# Editing a minibinder against 3-dehydroquinate dehydratase

Our target is a bacterial 3-dehydroquinate dehydratase.

Target sequence: MSKVHLNPKIQVIHGPNLNLLGTRDPSVYGTMTLNGINERLVVLAKENRAELRAFQSNVEGEIINAIHAATGWADGIIINPGAFGVYAYAIADALAGTGLPAIEVQISNVQAREEWRSRSVLSPVIVGYIGGLGWHGYILAVQGLLAVIEQRIGSALIA

Starting minibinder: MAKIEFIMAEEDVEDSRKAVQRALGPIVLGLSAEGDSLTVETEDEYEDFVVAATRVLALEVRREAARRAR

Predicted starting complex, target first:
Amino acid sequence: MSKVHLNPKIQVIHGPNLNLLGTRDPSVYGTMTLNGINERLVVLAKENRAELRAFQSNVEGEIINAIHAATGWADGIIINPGAFGVYAYAIADALAGTGLPAIEVQISNVQAREEWRSRSVLSPVIVGYIGGLGWHGYILAVQGLLAVIEQRIGSALIA
Amino acid sequence: MAKIEFIMAEEDVEDSRKAVQRALGPIVLGLSAEGDSLTVETEDEYEDFVVAATRVLALEVRREAARRAR
Repeated sequence: MSKVHLNPKIQVIHGPNLNLLGTRDPSVYGTMTLNGINERLVVLAKENRAELRAFQSNVEGEIINAIHAATGWADGIIINPGAFGVYAYAIADALAGTGLPAIEVQISNVQAREEWRSRSVLSPVIVGYIGGLGWHGYILAVQGLLAVIEQRIGSALIA
Repeated sequence: MAKIEFIMAEEDVEDSRKAVQRALGPIVLGLSAEGDSLTVETEDEYEDFVVAATRVLALEVRREAARRAR
């Protein structure tokens, strides 16, 4: 007897310094904590018949390992790479290697800050980018990723 | 004989059972719903199609429920 799980599974990955949300630079990042964001995302996923897990690390290698582990569980990835998005090509390679759809989130509008923040090395390997909408960007990313996952379900039937 | 157990949100199971019966009835040899589980029995040759079609049907059930909630 085969067993098929129908609920989409989302891995959220938070990069460096995001563990400090709610305590630093509220004019840039607001007052919402990372735990607060994760709790709201879990509720949102459940409301959409999906499961969501969140992981945060300040260590590039731990983020890469979490991306690798997602291939055994997740149908899609939401990643806020923080500053690693400027230079961490190894994270981009890890995302490409999963074959999973990934959406990048940035809390601030990095395009309006220092010019070096405006480039993301993840751009070639993600299906979407949401920046400058604060923590609400995560809400939109979950909704967008679910739509992408659902599109792939329909395409597999036709194929 | 293939027997497939689909795990989903418990509130979607009965509507999904109805959708499977309506759309796939001619190739369904057994169909039961319990808790968070919908079990479909079919001939081996239809197993991959039943899995793919049931994914689509359950997705439509979920979408319909979301529209009604809003």

Every structure and outcome here is a computer prediction, and none has been measured at the bench.

## K to M at position 3

We begin in the binder's first strand, with K to M at position 3, and the calculation has no real preference. K3 lies against the target's M1 and makes a backbone hydrogen bond with its S2. Methionine does the same, so the lysine's charge seems to matter little. The starting design remains the running best.

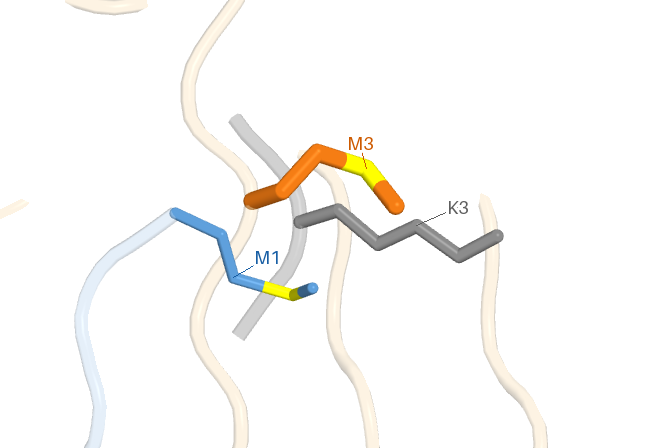
K to M at binder position 3 beside the target's M1, with the old side chain gray, the new one orange and the target blue. These views use one predicted model apiece and draw its polar contacts as dashes; the discussion ignores those that don't recur across predictions.

## A to Q at position 9, R to W at position 62

This variant pairs A to Q at position 9 with R to W at position 62, and it is disfavored by the calculation. In the binder's loop, A9 only grazes the target's N7 and R49, while glutamine rests against R49. In the binder's second helix, R62 contacts the target's P8 and R49 and forms a salt bridge with E150. Tryptophan retains only R49. Losing the arginine's contacts is a plausible cost, though we cannot separate the edits.

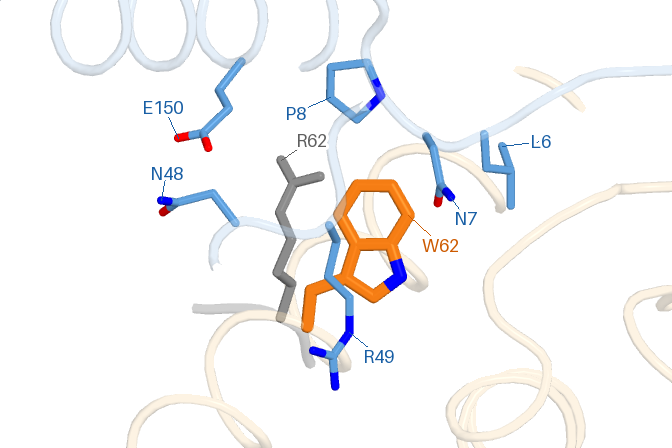
R to W at position 62, with the target's L6, N7, P8, N48, R49 and E150.

## A to E at position 9, L to N at position 59

The calculation strongly disfavors A to E at position 9 combined with L to N at position 59. No reliable bound arrangement emerges, so we can read only the old contacts. The binder's L59 leans on the target's E150, and asparagine offers less nonpolar surface for that job. The glutamate, meanwhile, adds charge near the target's N7 and R49. Either could be responsible.

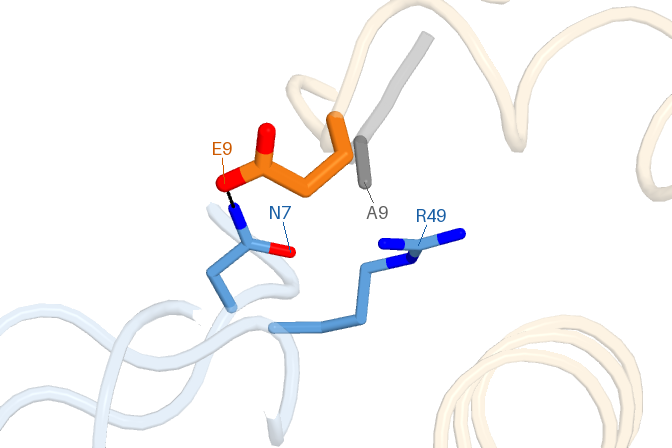
A to E at position 9, with the target's N7 and R49.

## E to V at position 11

Next comes E to V at position 11, also strongly disfavored. E11, in the binder's first helix, sits against the target's R49. With valine, the binder's placement becomes uncertain. A long acidic side chain presumably suits an arginine neighbor better than a short, greasy one does.

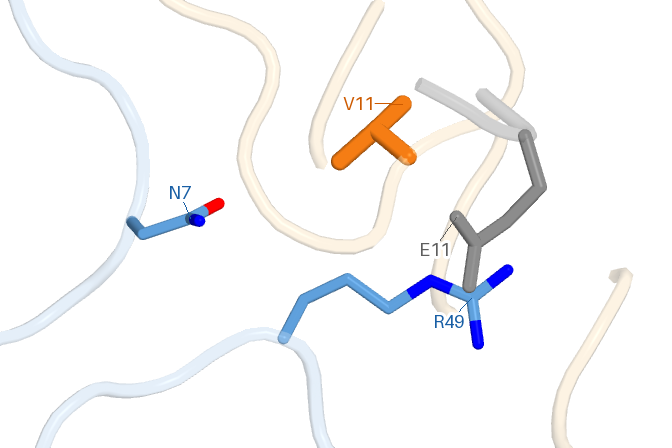
E to V at position 11, with the variant laid onto the earlier design's pose beside the target's N7 and R49.

## D to S at position 12, R to Y at position 63

Together, D to S at position 12 and R to Y at position 63 are heavily disfavored by the calculation. Look at what the old residues do: the binder's D12 forms a salt bridge with the target's R49, and its R63 forms one with the target's E150. Both replacements are neutral, and the complex can no longer be modelled with confidence. Charge pairing probably matters, but this variant cannot tell us which pair.

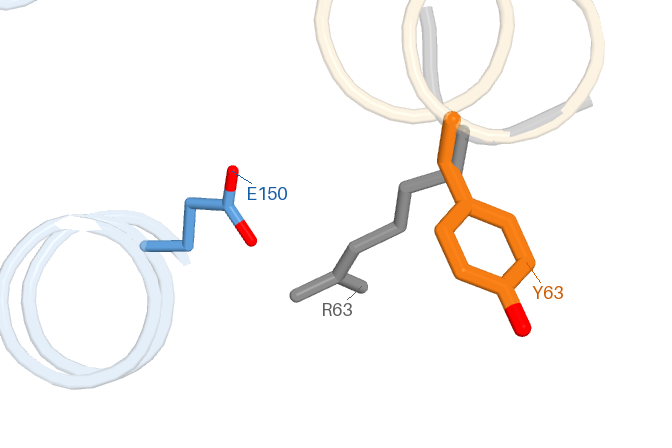
R to Y at position 63, with the variant laid onto the earlier design's pose beside the target's E150.

## A to S at position 9

A to S at position 9, on its own, is favored by the calculation. Where alanine merely brushes the target's N7, serine makes a hydrogen bond to it. Elsewhere, the binder's A58 gains contact with the target's L6, and its R62 gives up the salt bridge with E150. The likely benefit is a polar partner for N7 at very little added bulk. This variant becomes the running best.

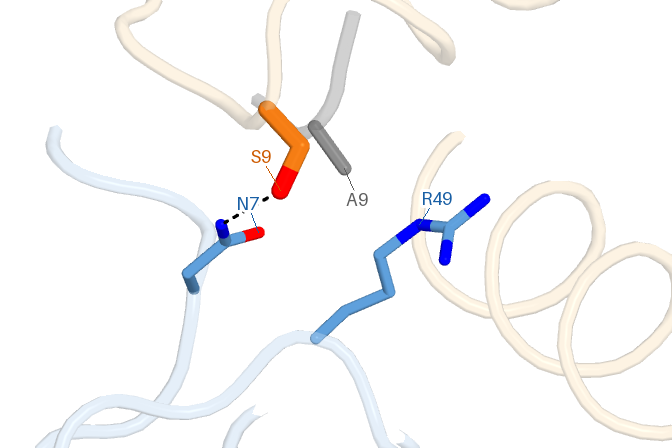
A to S at position 9, with the target's N7 and R49.

## A to L at position 52

With S9 in place, we turn to A to L at position 52, which the calculation disfavors. In the binder's second helix, A52 touches the target's L157. Leucine keeps that contact and reaches A156 as well. The contacts don't explain the setback, but notice that touching more of the target need not improve a design.

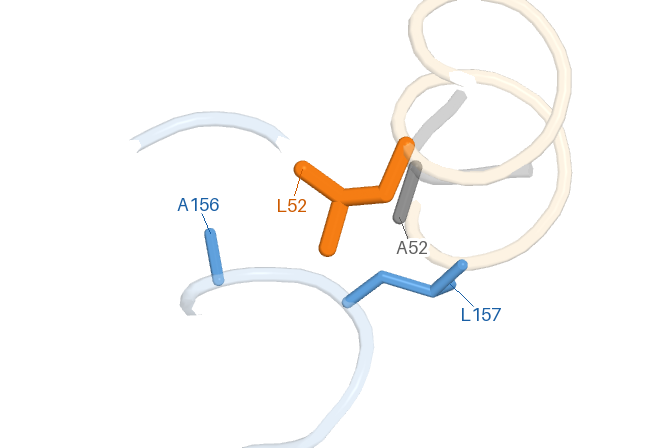
A to L at position 52, with the target's A156 and L157.

## D to Y at position 12

D to Y at position 12 is disfavored by a wide margin. The binder's aspartate lies against the target's R49 in a salt bridge; with tyrosine, there is no dependable pose to inspect. This time the edit stands alone. Taken with the earlier serine variant, it suggests that the negative charge is important here, although tyrosine's bulk may add to the problem.

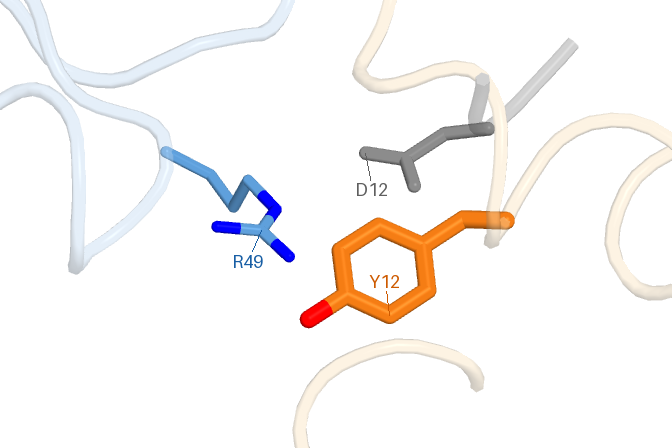
D to Y at position 12, with the target's R49.

## R to W at position 62, A to S at position 65

Here R to W at position 62 comes with A to S at position 65, and the calculation strongly disfavors the pair. In the running best, R62 hydrogen-bonds to the backbone of the target's L6 and contacts R49. Tryptophan loses that bond but spreads over the target's P8, R49, L146 and E150, bonding to the backbone of N48 and R49. Position 65 hardly reaches R49 before or after.

Now look farther away. The binder's S9 and R63 gain packing against R49 and E150, but its D12, F49 and V51 lose theirs against the target's R49, L157 and V4, respectively. The large ring may be unsettling the wider interface, though it is never tested alone.

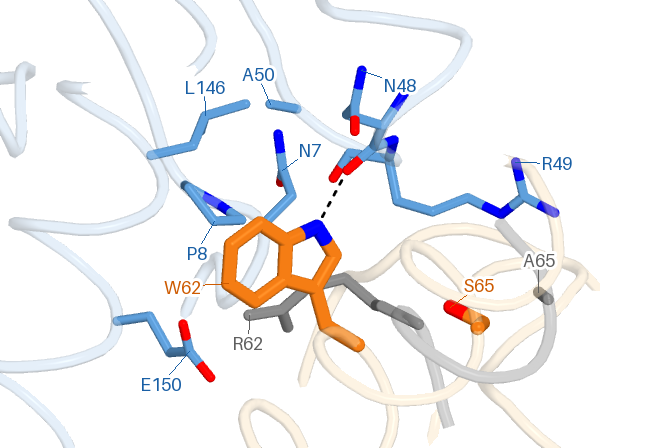
R to W at position 62 and A to S at position 65, with the target's N7, P8, N48, R49, A50, L146 and E150.

## F to W at position 6

Back in the first strand, F to W at position 6 is sharply disfavored. The binder's F6 nestles against the target's V4 and L6, between binder residues that pair with the target's backbone. Tryptophan leaves the prediction without a settled complex. Perhaps the larger ring cannot fit while the strands stay paired.

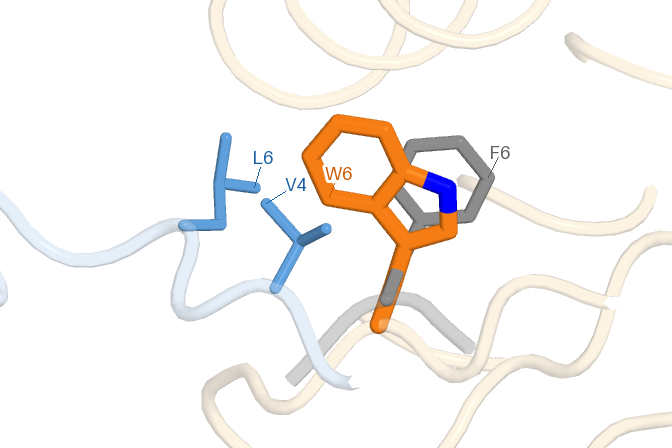
F to W at position 6, with the target's V4 and L6.

## T to I at position 39, A to R at position 66

The calculation favors T to I at position 39 together with A to R at position 66. Position 39, in the binder's third strand, only skims the target's M1 either way. A66, in the second helix, scarcely reaches the target's E47, but arginine lies along the target's N48, hydrogen-bonds to its backbone and forms a salt bridge with E150. The binder's I4 loses contact with the target's S2. The arginine's reach and charge offer an attractive explanation, but the gain belongs to the pair, and both edits enter the running best.

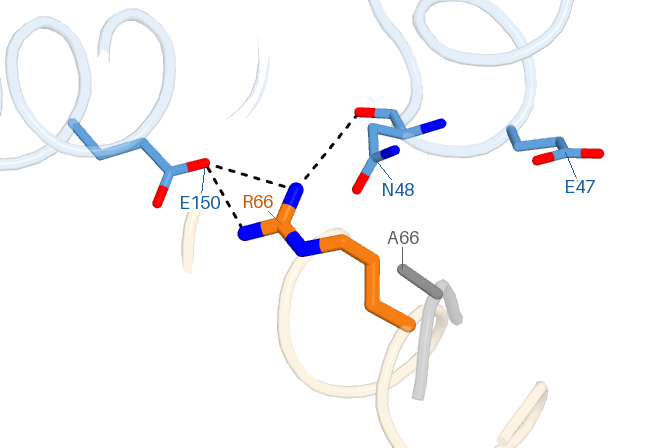
A to R at position 66, with the target's E47, N48 and E150.

## K to F at position 3, F to I at position 6

K to F at position 3 with F to I at position 6 is strongly disfavored by the calculation. Both lie in the binder's pairing strand, K3 against the target's M1 and F6 against its V4 and L6, and the variant cannot be placed reliably. Isoleucine may fill the space at position 6 poorly. Still, tolerance of methionine at position 3 does not guarantee room for a ring.

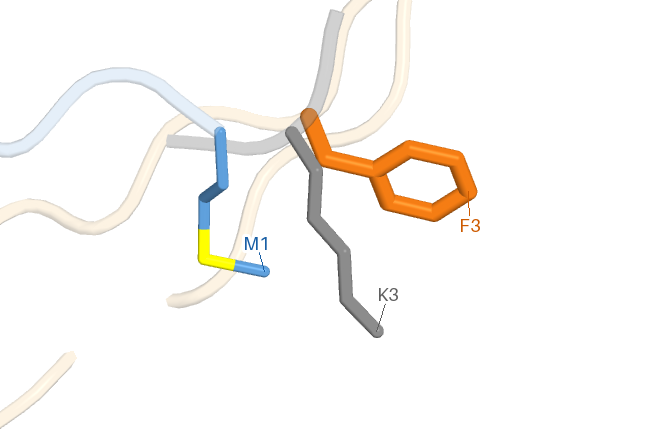
K to F at position 3, with the target's M1.

## E to R at position 45, L to V at position 59

Combining E to R at position 45 with L to V at position 59 is favored by the calculation. Both are in the binder's second helix. Position 45 has no lasting target contact before or after. L59 now lies against the target's E150 and I153, and the smaller valine keeps both, while the binder's R55 loses contact with the target's L6. The contacts give no clear reason for the gain. We carry both edits into the running best.

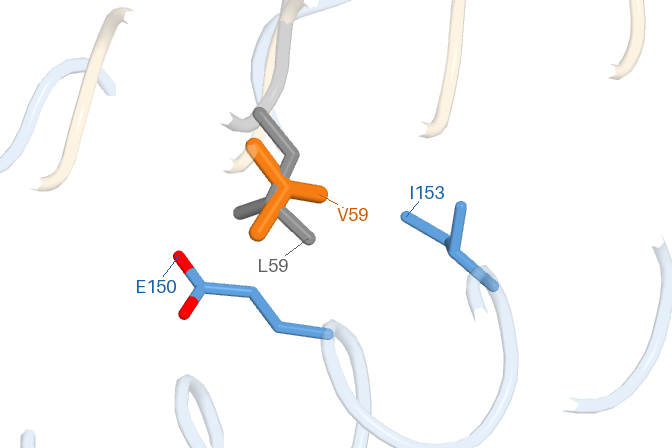
L to V at position 59, with the target's E150 and I153.

## D to P at position 12, R to G at position 62

The calculation heavily disfavors D to P at position 12 plus R to G at position 62, and finds no convincing pose. Proline cannot make D12's salt bridge with the target's R49. Glycine has no side chain to replace R62's bond to the target's L6 backbone or its contacts with P8 and R49. Both also tend to destabilize helices, so the binder's own fold may suffer.

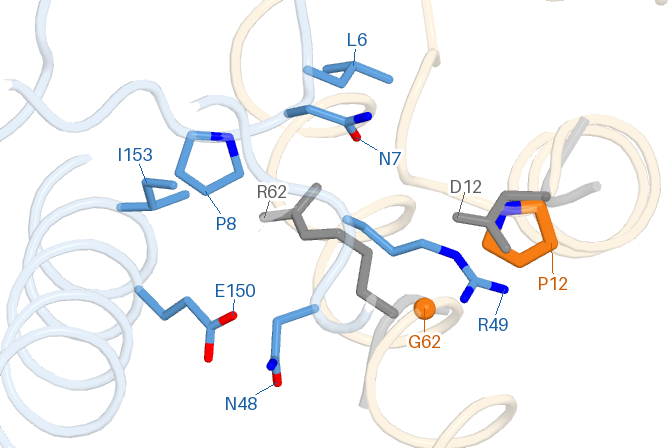
R to G at position 62 and D to P at position 12, with the variant laid onto the earlier design's pose beside the target's L6, N7, P8, N48, R49, E150 and I153.

## I to Y at position 7

I to Y at position 7 is neither favored nor disfavored. Both residues rest against the target's K3 and H5 and make backbone hydrogen bonds with its V4 and L6. Nearby, the binder's I4 regains the target's S2, while its E5 loses the target's K3. This side of the strand apparently has room for a ring, and the running best keeps isoleucine.

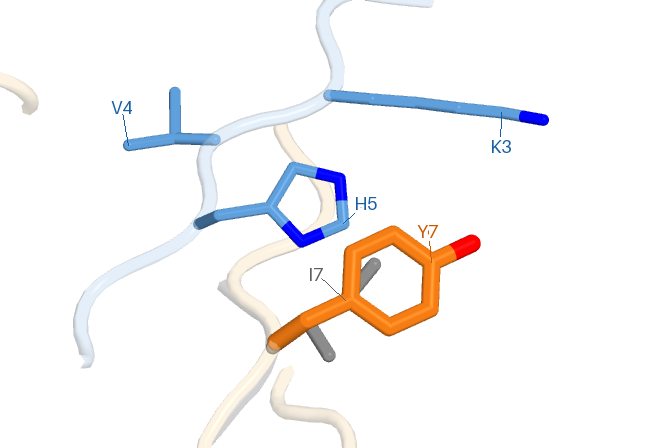
I to Y at position 7, with the target's K3, V4 and H5.

## T to D at position 54, A to M at position 58

T to D at position 54 alongside A to M at position 58 is disfavored by a large margin. In the binder's second helix, T54 grazes the target's L6 and A58 sits against it. Aspartate instead meets the target's nonpolar V4, and methionine meets P8. The binder's R55 pairs with the target's D75 but also approaches the like-charged K9, and its I4 regains the target's S2. Meanwhile, R62 loses its L6 bond and R49 contact, and R66 loses its packing against N48. Added charge, added bulk or both may be displacing the helix.

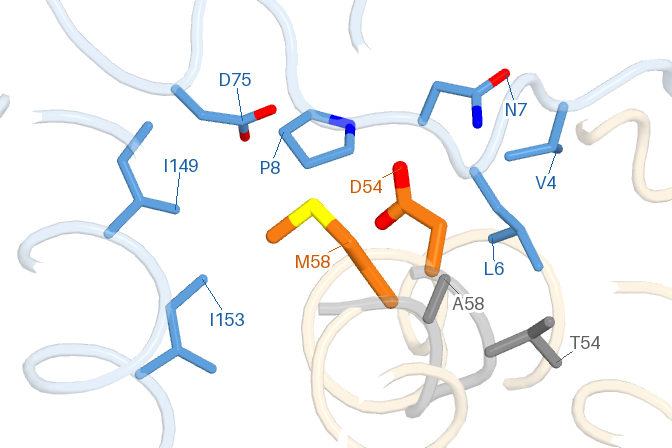
A to M at position 58 and T to D at position 54, with the old binder laid onto the new pose beside the target's V4, L6, N7, P8, D75, I149 and I153.

## What this target wants from a binder

The best design overall carries S9, I39, R45, V59 and R66. The calculation strongly favors it over the start and models its interface with confidence.

Final minibinder: MAKIEFIMSEEDVEDSRKAVQRALGPIVLGLSAEGDSLIVETEDRYEDFVVAATRVLAVEVRREARRRAR

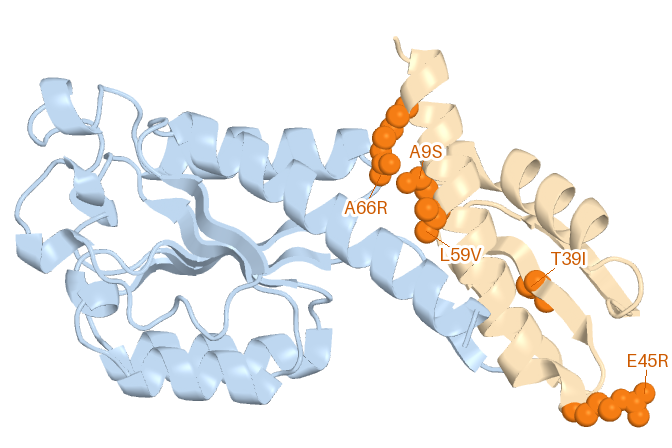
The whole final complex, with the target pale blue, the binder pale orange and the side chains that differ from the start as orange spheres.

The predictions favor a binder strand that pairs through positions 3, 5 and 7 with the backbone of the target's S2, V4 and L6. Methionine is tolerated at position 3 and tyrosine at 7, but position 6 does best with phenylalanine against the target's V4 and L6. Just beyond the strand, they favor a small serine at position 9 for the target's N7, then acidic side chains at 11 and 12 for its R49.

Along the second helix, the favored design uses the binder's nonpolar F49, V51, V56, A58 and V59 to cover the target's V4, L6, I153 and L157. Arginines complete the surface: position 62 reaches the target's L6 backbone, 63 and 66 pair with E150, and 66 also bonds to the N48 backbone. Much of the evidence on this helix comes from paired edits, so individual contributions remain uncertain.

The predictions argue against removing the acids beside the target's R49 and against enlarging binder positions 6 and 52. More tentatively, they discourage replacing R62 or putting charge and bulk at 54 and 58. They favor a new contact most clearly when the rest of the interface stays largely in place.